# Editing a minibinder against a Sulfodiicoccus acidiphilus protein

Target sequence: MAQPMKVKEVCDFDLNSYRGRNLVLFFYIKDFAKLCTVEAIAFRDKIEYFHSFETEVIGVSKDPVDTHVKFSEEFSLPFTLVSDPKDALRQRFGLKDFMKCRATVLVDSVGKERFRYCSLFDPVSHVRETLRVLSEL

Starting binder, 69 residues: GIDWRRFKASIMDQLRAQIAKTKAEDIADDPHERIQLALNEEILRKLERLAREGNYDPAVILKQLGDHL

This is the structural model for those sequences.
């Protein structure tokens, strides 16, 4: 889908709908927080590399849909943001530790987790390391 | 409970290590890395000020981290 819904509640997000493509889920803390903004912009600026690996990028945080819409529009984010206020998706991936509050998970085209990356103070590395792993699949 | 003094010290140590690692790398032509470094230095300065003031209130620490993270 060239222009999917830019913002979804987690109840409308279906991991199985991404079969056939790789999926990068980046879990971040808060819309408009300073390092979170750097992270989102870094993913945005590399989006064509992810697409070249047949990979979709999804941002996940607790923020409500209204805030996600503003965040997406302000920074022209070309990927979907998922509102997960109760951390259901984060818990599904076992990312409850504070040091995992900034984390990225790569799920391949058949639904298998291939990579996870946690770095609280190096958001830019999430993009670089995930692209590196994608290039080696 | 959480020993918030030790938790804050661990976060500051990790932040110092990240700043040192980034400064050791040549990031002159990477604008995202330069912005990230400046933000991490700002976060560290805020946490250091709170430590000098003896402020270990977890609500204050978490707010400072949340607004910058």
């Amino acid at each position: 889908m060239a222009q999917p819904m830019k913002v979804k509640e987690v109840c409308d997000f279906d991991l199985n709908s991404y079969r056939g493509r790789n999926l990068v889920l980046f879990f971040y803390i808060k819309d408009f927080a300073k390092l979170c903004t750097v992270e989102a912009i870094a993913f945005r600026d590399k989006i064509e590399y992810f697409h070249s690996f047949e990979t979709e990028v999804i941002g996940v945080s607790k923020d409500p849909v209204d805030t996600h819409v503003k965040f997406s529009e302000e920074f022209s984010l070309p990927f979907t943001l998922v509102s997960d206020p109760k951390d259901a998706l984060r818990q599904r991936f076992g990312l409850k530790d504070f040091m995992k509050c900034r984390a990225t998970v790569l799920v391949d085209s058949v639904g298998k987790e291939r990579f996870r990356y946690c770095s609280l103070f190096d958001p830019v590395s999430h993009v670089r390391e995930t692209l590196r792993v994608l290039s080696e699949l | 409970g959480i020993d918030w003094r030790r938790f804050k010290a661990s976060i500051m140590d990790q932040l110092r290590a990240q700043i040192a690692k980034t400064k050791a790398e040549d990031i002159a032509d990477d604008p995202h890395e330069r912005i990230q470094l400046a933000l991490n230095e700002e976060i560290l300065r805020k946490l250091e000020r709170l430590a000098r003031e003896g402020n270990y209130d977890p609500a204050v620490i978490l707010k400072q981290l949340g607004d910058h993270l």

The target is an alkyl hydroperoxide reductase subunit C/thiol specific antioxidant domain-containing protein from Sulfodiicoccus acidiphilus, or possibly one domain of it. Its site combines hydrophobic residues, including Ile29, Leu35, Phe98, Met99, Leu120, Phe121 and Val124, with charged ones: Lys30, Lys34, Asp45, Arg102, Asp122 and Arg128. The binder meets it with three helices and its terminal residue.

All structures here are models, and every effect on binding is a prediction rather than a measurement. Each step applies its edits to the running best, initially the starting design.

1. What happens with Gln14→Arg + His32→Pro? Predicted affinity hardly moves, so the running best stays. In helix 1, Arg14 keeps the contact with target Met99 and adds Phe121. In helix 2, His32 lies against target Ile41, Ala42 and Val124 and hydrogen-bonds to Asp45, whereas proline only grazes the surface. Either those contacts matter little, or the two edits offset each other.

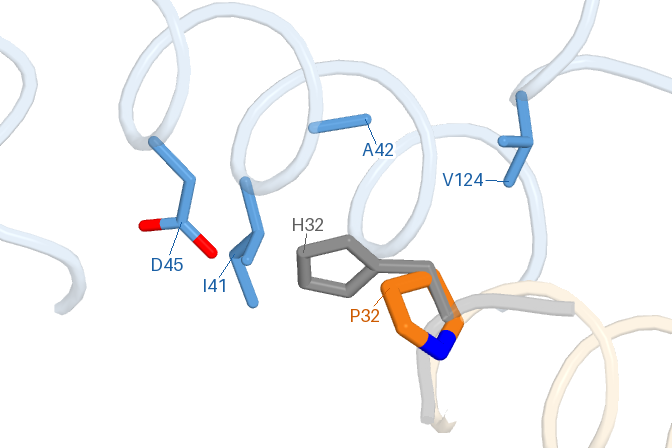
His32→Pro near target Ile41, Ala42, Asp45 and Val124, with the old side chain gray, the new one orange and target residues blue. The close-ups each come from a single predicted structure, whose polar contacts are dashed; the text goes by what most predictions agree on, which may be fewer bonds.

2. How does Leu15→Met + Glu42→Trp fare? It ranks far worse and is dropped. Methionine in helix 1 meets target Phe121, as leucine does. Tryptophan in helix 2 gives up the salt bridge to target Lys34 without finding a lasting partner, and binder Leu69 loses target Leu120. Trading a paired charge for an unpartnered ring may contribute, but neither edit is tested alone.

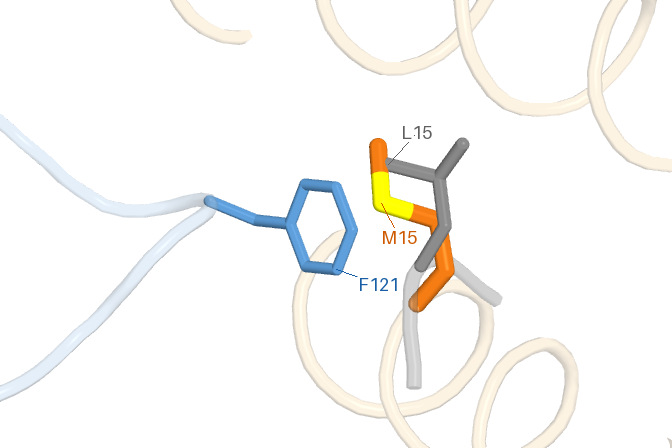
Leu15→Met beside target Phe121.

3. What should we expect from Lys21→Asp + Gln36→Leu? Predicted affinity decreases. Position 21, in helix 1, has no stable target contact either way. Gln36, in helix 2, hydrogen-bonds to target Asp122 and the Val124 backbone, while leucine retains only the contact with Pro123. Binder Gln18 and His32 lose hydrogen bonds too, suggesting that the amide supports a wider polar network.

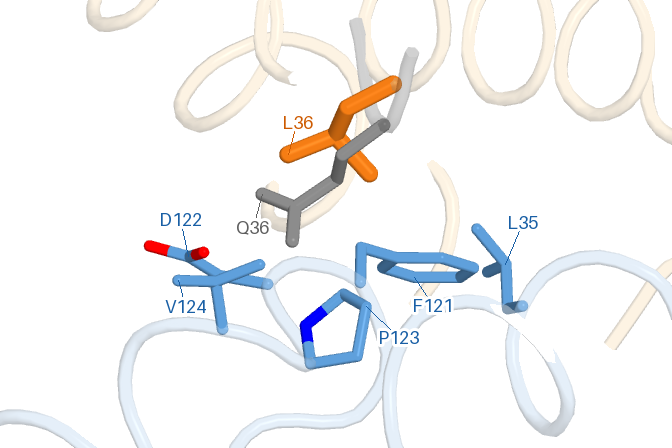
Gln36→Leu among target Leu35, Phe121, Asp122, Pro123 and Val124.

4. Where does Lys21→Glu + Asn40→Ser leave us? With a poorer predicted binder. Position 21 again has no settled partner. Asn40, in helix 2, rests on target Phe121 and hydrogen-bonds to its backbone, but the shorter serine scarcely reaches it. That loss of reach is the likelier cause.

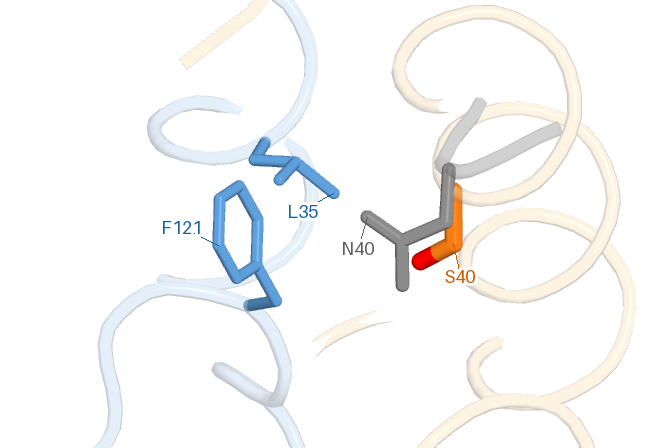
Asn40→Ser beside target Leu35 and Phe121.

5. What comes of Leu15→Trp + Glu33→Val? The pair is expected to reduce affinity. Trp15 touches target Leu120 as well as Phe121, though binder Asn40 stops resting on Phe121. In helix 2, Val33 keeps target Val124 and removes a negative charge near Asp122, but forfeits the salt bridge to Arg128. The missing bridge, crowding by tryptophan, or both could outweigh the gains.

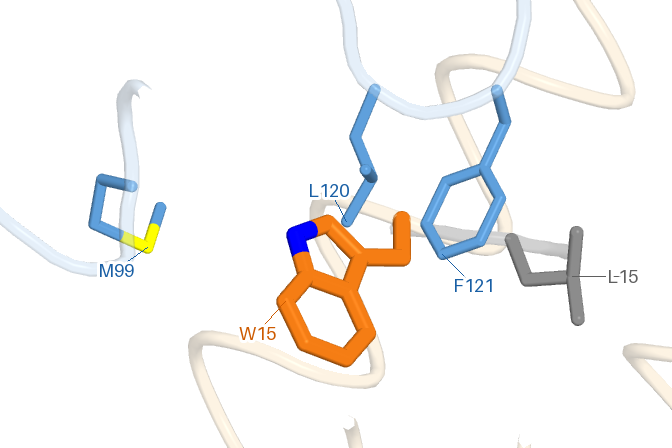
Leu15→Trp with target Met99, Leu120 and Phe121.

6. And Leu15→Met + Glu33→Thr, at the same positions? This design ranks worse. Met15 stays on target Phe121, while Thr33 loses the bridge to target Arg128 and only brushes Val124. Binder His32, Asn40 and Glu42 also shed contacts. The Arg128 bridge is a common thread with step 5, although both steps also alter position 15.

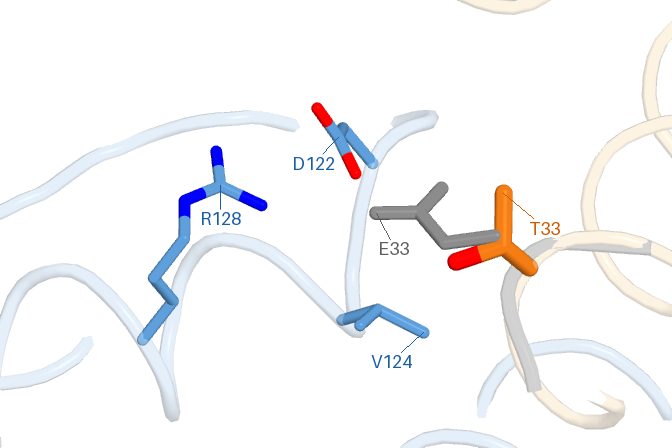
Glu33→Thr near target Asp122, Val124 and Arg128.

7. What does Leu15→Val + Gly66→Glu do? Predicted affinity increases, and both edits enter the running best. The smaller valine still meets target Phe121, which binder Gln14 now touches too. In helix 3, glycine only skims target Lys30 and Ala33, whereas glutamate lies along Lys30 and forms a salt bridge with it. Charge pairing is a plausible reason, though valine may share the credit.

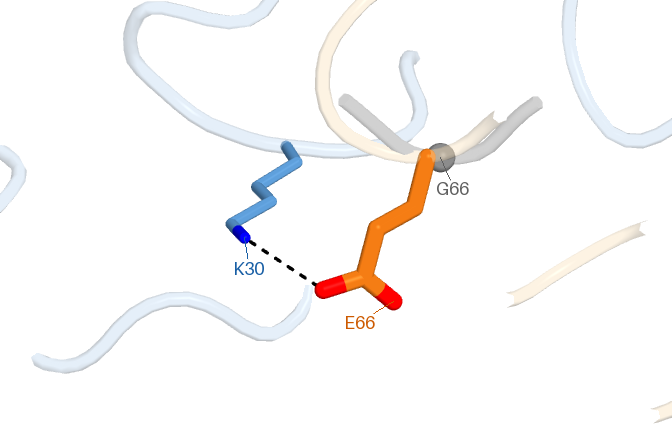
Gly66→Glu beside target Lys30.

8. How about Asn40→Phe + Glu66→Ile? Predicted affinity decreases sharply. Phe40 contacts target Leu35 and Phe121 but cannot make asparagine's hydrogen bond, and Ile66 cannot pair with the charge of target Lys30. Binder Ile43 and Leu62 also lose target Phe121 and Phe98, respectively. Hydrophobic bulk appears to be a poor exchange for these polar interactions.

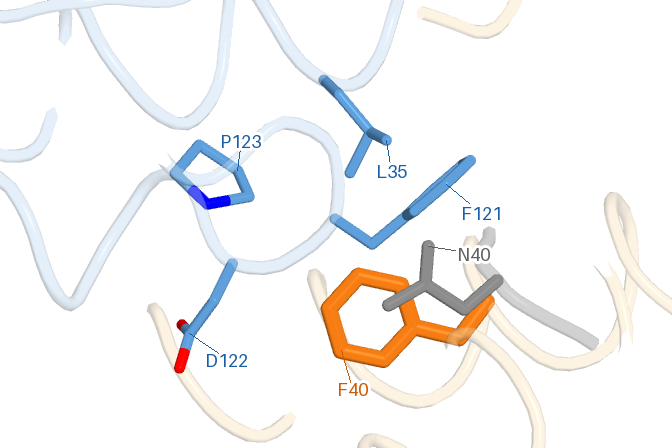
Asn40→Phe among target Leu35, Phe121, Asp122 and Pro123.

9. What follows from His32→Arg + Leu62→Val? The ranking is about level, and neither edit is kept. Arg32 turns the hydrogen bond with target Asp45 into a salt bridge. In helix 3, the shorter Val62 nearly loses target Phe98, and Glu66 no longer lies against target Lys30. Gains and losses may cancel, or each may be small.

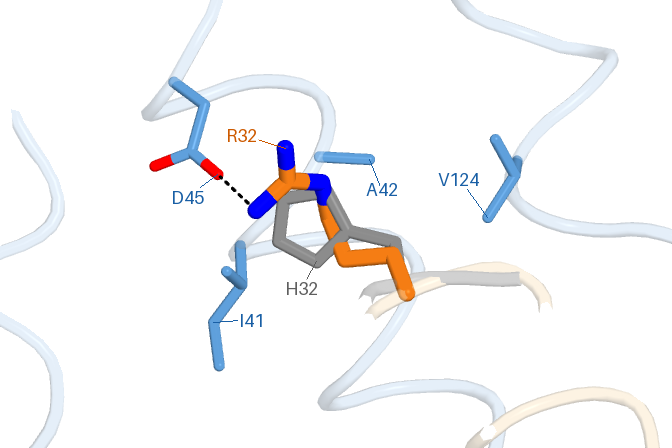
His32→Arg near target Ile41, Ala42, Asp45 and Val124.

10. Where does Leu39→Tyr + His68→Trp land? About even with the running best, which stands. Tyr39, in helix 2, keeps target Lys34 and Leu35 and adds Val38. Trp68, in helix 3, leans on target Lys34 and preserves the backbone hydrogen bond to Leu35. Binder Glu42 loses its salt bridge, and the added surface brings no net predicted benefit.

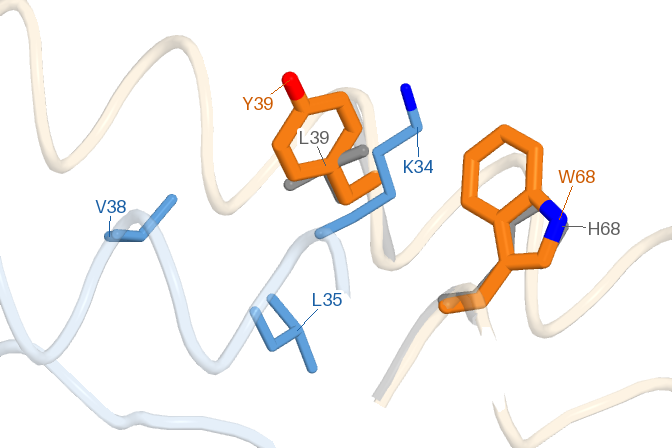
Leu39→Tyr + His68→Trp with target Lys34, Leu35 and Val38.

11. What is the effect of Ile11→Leu + Leu39→Gln? Predicted affinity is essentially unchanged, and the pair is set aside. In helix 1, Leu11 holds target Phe121 but lets go of Phe98 and Met99. Gln39 covers target Lys34 and Leu35 as leucine does. The bridge from binder Glu42 disappears again without a net penalty, so its loss alone probably does not explain step 2.

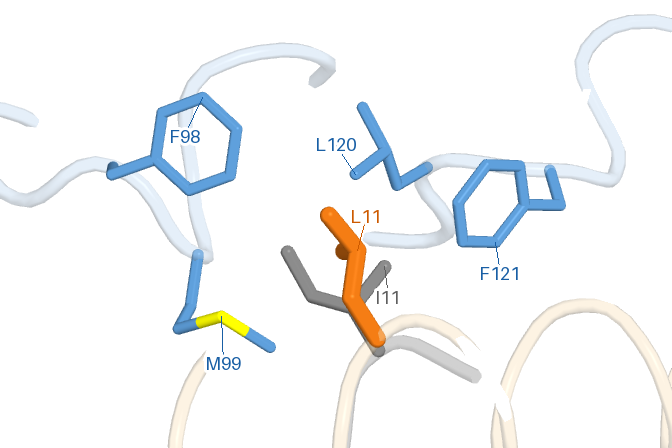
Ile11→Leu among target Phe98, Met99, Leu120 and Phe121.

12. How does the design respond to Glu42→Leu + Leu69→Glu? It becomes a far poorer predicted binder. Leu42 has no bridge to target Lys34. The terminal Leu69 nestles among target Ile29, Leu120 and Phe121, its backbone bonding to Cys36 and Arg102; glutamate replaces all this with a backbone hydrogen bond to Lys34. Binder Glu66 and Asp67 lose their bridges to target Lys30, and binder His68 its bond to target Leu35. A charge at this hydrophobic spot plausibly dislodges the whole tail.

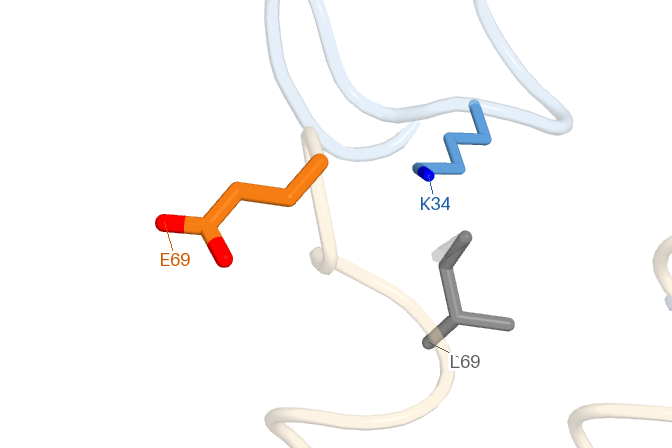
Leu69→Glu near target Lys34, with the old binder overlaid on the new pose.

13. What about Gln14→Thr + Leu62→Phe? It ranks much the same and is not carried forward. Thr14 adds target Met99 to the existing Phe121 contact, and Phe62 sits on target Phe98 just as leucine does. Both binder positions seem to tolerate some variety.

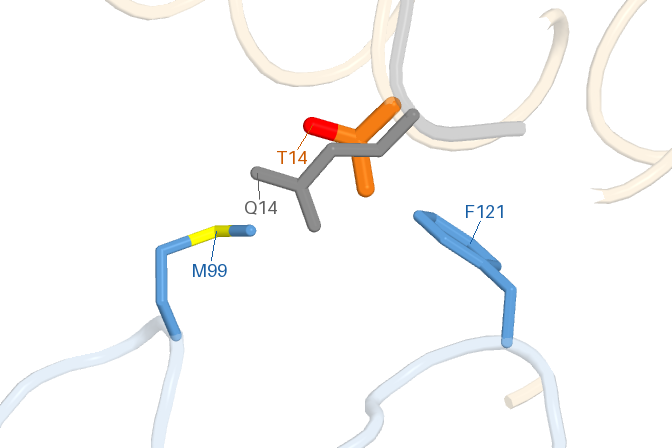
Gln14→Thr beside target Met99 and Phe121.

14. How does Glu33→His + Leu39→Asp compare? It is inferior by the score. His33 retains target Val124 but lacks the Arg128 bridge. Asp39 still meets target Lys34 and Leu35, while binder Glu66 sits less closely on target Lys30. The result fits a preference for glutamate at 33, though placing aspartate against a leucine may also cost something.

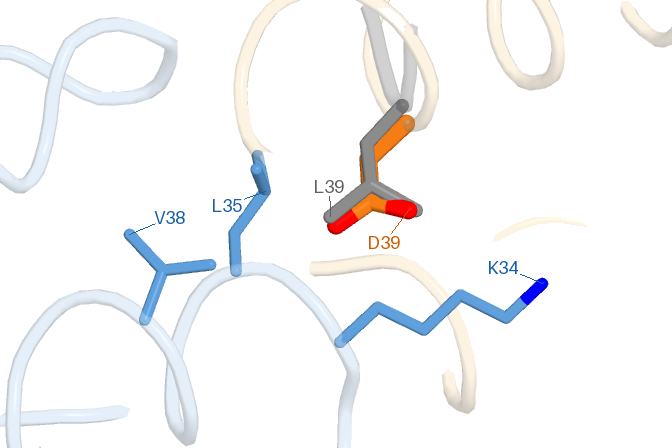
Leu39→Asp with target Lys34, Leu35 and Val38.

15. What do we get from Ile11→Met + Asn40→Tyr? A large decrease in predicted affinity. Met11 keeps target Phe98 and Phe121 but loses Met99. Tyr40 preserves both the packing and the hydrogen bond with target Phe121, so the direct contacts explain little. Nearby, binder Gln18 and Gln36 loosen on target Asp122, and binder Glu33 leaves target Val124. Perhaps the large ring disturbs its neighbors.

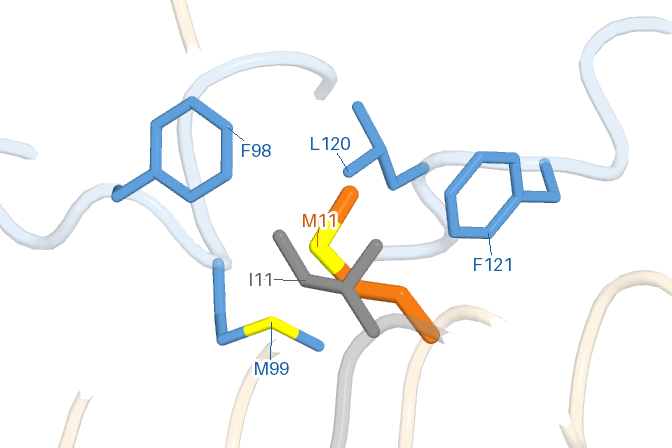
Ile11→Met among target Phe98, Met99, Leu120 and Phe121.

16. How does Ile35→Thr + Ile43→Phe, both in helix 2, turn out? It ranks better and becomes the running best. Binder position 35 only grazes target Val38, before and after. Phe43 gives up target Leu35 but keeps Phe121, and binder His68 now touches both. Aromatic packing may be the advantage, though it is not isolated. The gain comes despite binder Phe7 and Leu62 leaving target Phe98, binder Asn40 packing less on target Phe121, and binder Lys46 nearing the like charge of target Lys34.

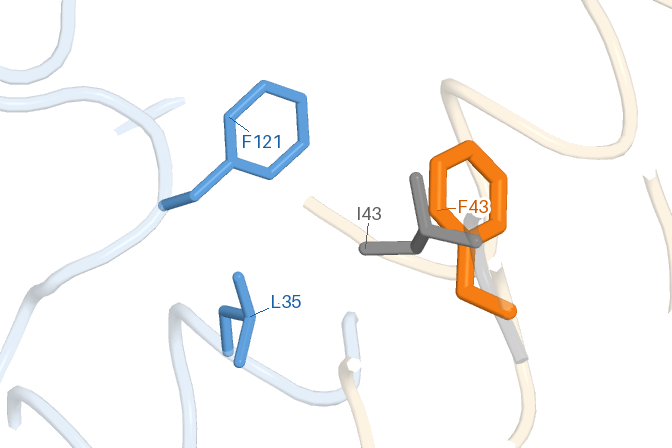
Ile43→Phe beside target Leu35 and Phe121.

17. What results from Leu39→Val + Leu69→Gln? Predicted affinity decreases. Val39 maintains the contacts with target Lys34 and Leu35. Gln69 stays against target Ile29 and Leu120 and adds hydrogen bonds to Leu35 and Arg102, but loses Phe121. As with glutamate, a polar side chain seems to suit this spot less than leucine, although valine could contribute.

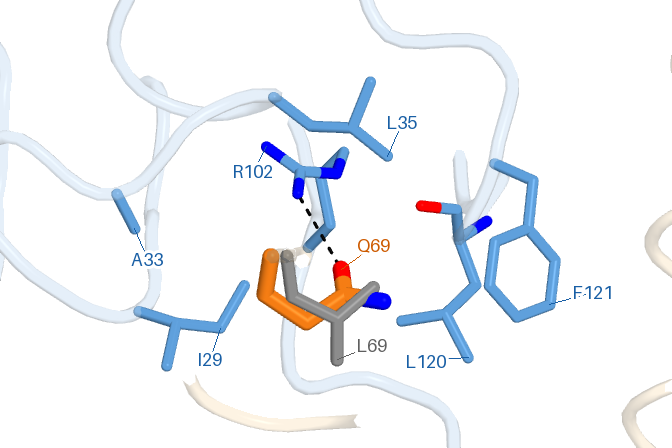
Leu69→Gln among target Ile29, Ala33, Leu35, Arg102, Leu120 and Phe121.

18. Where does Glu25→Gln + His32→Asn take us? To a better predicted binder, which becomes the running best. Asn32 touches target Ala42 and hydrogen-bonds to Asp45, just as histidine does. In a binder loop, Gln25 faintly contacts target Arg128, where glutamate has no regular partner. These contacts do not explain the gain.

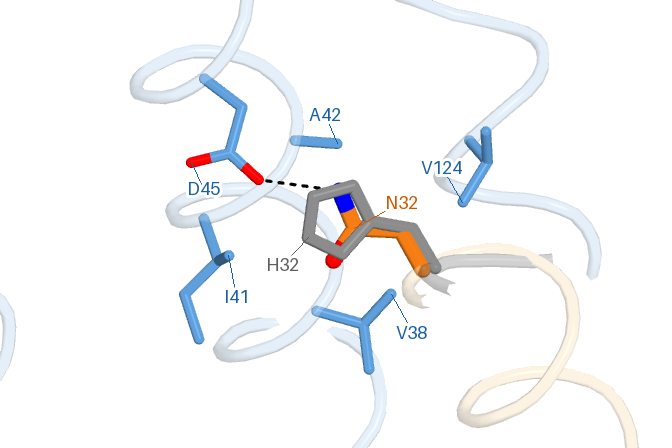
His32→Asn near target Val38, Ile41, Ala42, Asp45 and Val124.

The overall best carries Leu15→Val + Glu25→Gln + His32→Asn + Ile35→Thr + Ile43→Phe + Gly66→Glu. It ranks far better than the start, and its interface is predicted with confidence.

Final sequence: GIDWRRFKASIMDQVRAQIAKTKAQDIADDPNERTQLALNEEFLRKLERLAREGNYDPAVILKQLEDHL

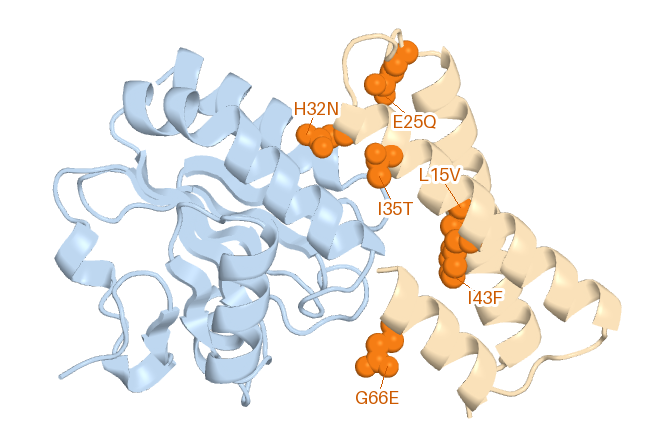
The final complex, with the target pale blue, the binder pale orange and side chains that differ from the start as orange spheres.

So what does this target want? The predictions favor surrounding target Phe121, here with binder Ile11, Gln14, Val15, Gln18, Phe43, His68 and Leu69. They lean toward a compact hydrophobic side chain at 15, an aromatic one at 43 and leucine at 69, with the tail's backbone hydrogen-bonded along target Lys34, Leu35 and Cys36.

Around that center, they favor matched polar partners: binder Gln36 for target Asp122 and the Val124 backbone, binder Asn40 for the target Phe121 backbone, and glutamates at 33 and 66 for target Arg128 and Lys30. The best design also pairs Asn32 with target Asp45 and Glu42 with target Lys34, though either interaction can lapse without a net penalty. Binder positions 14 and 62 appear permissive, and 39 accepts tyrosine or glutamine.

The predictions disfavor designs with aromatic rings or serine at 40, leucine at 36, methionine or tryptophan at 15, hydrophobic replacements at 42, no glutamate at 33, or a polar side chain at 69. Because the edits come in pairs, each single-position preference remains an inference.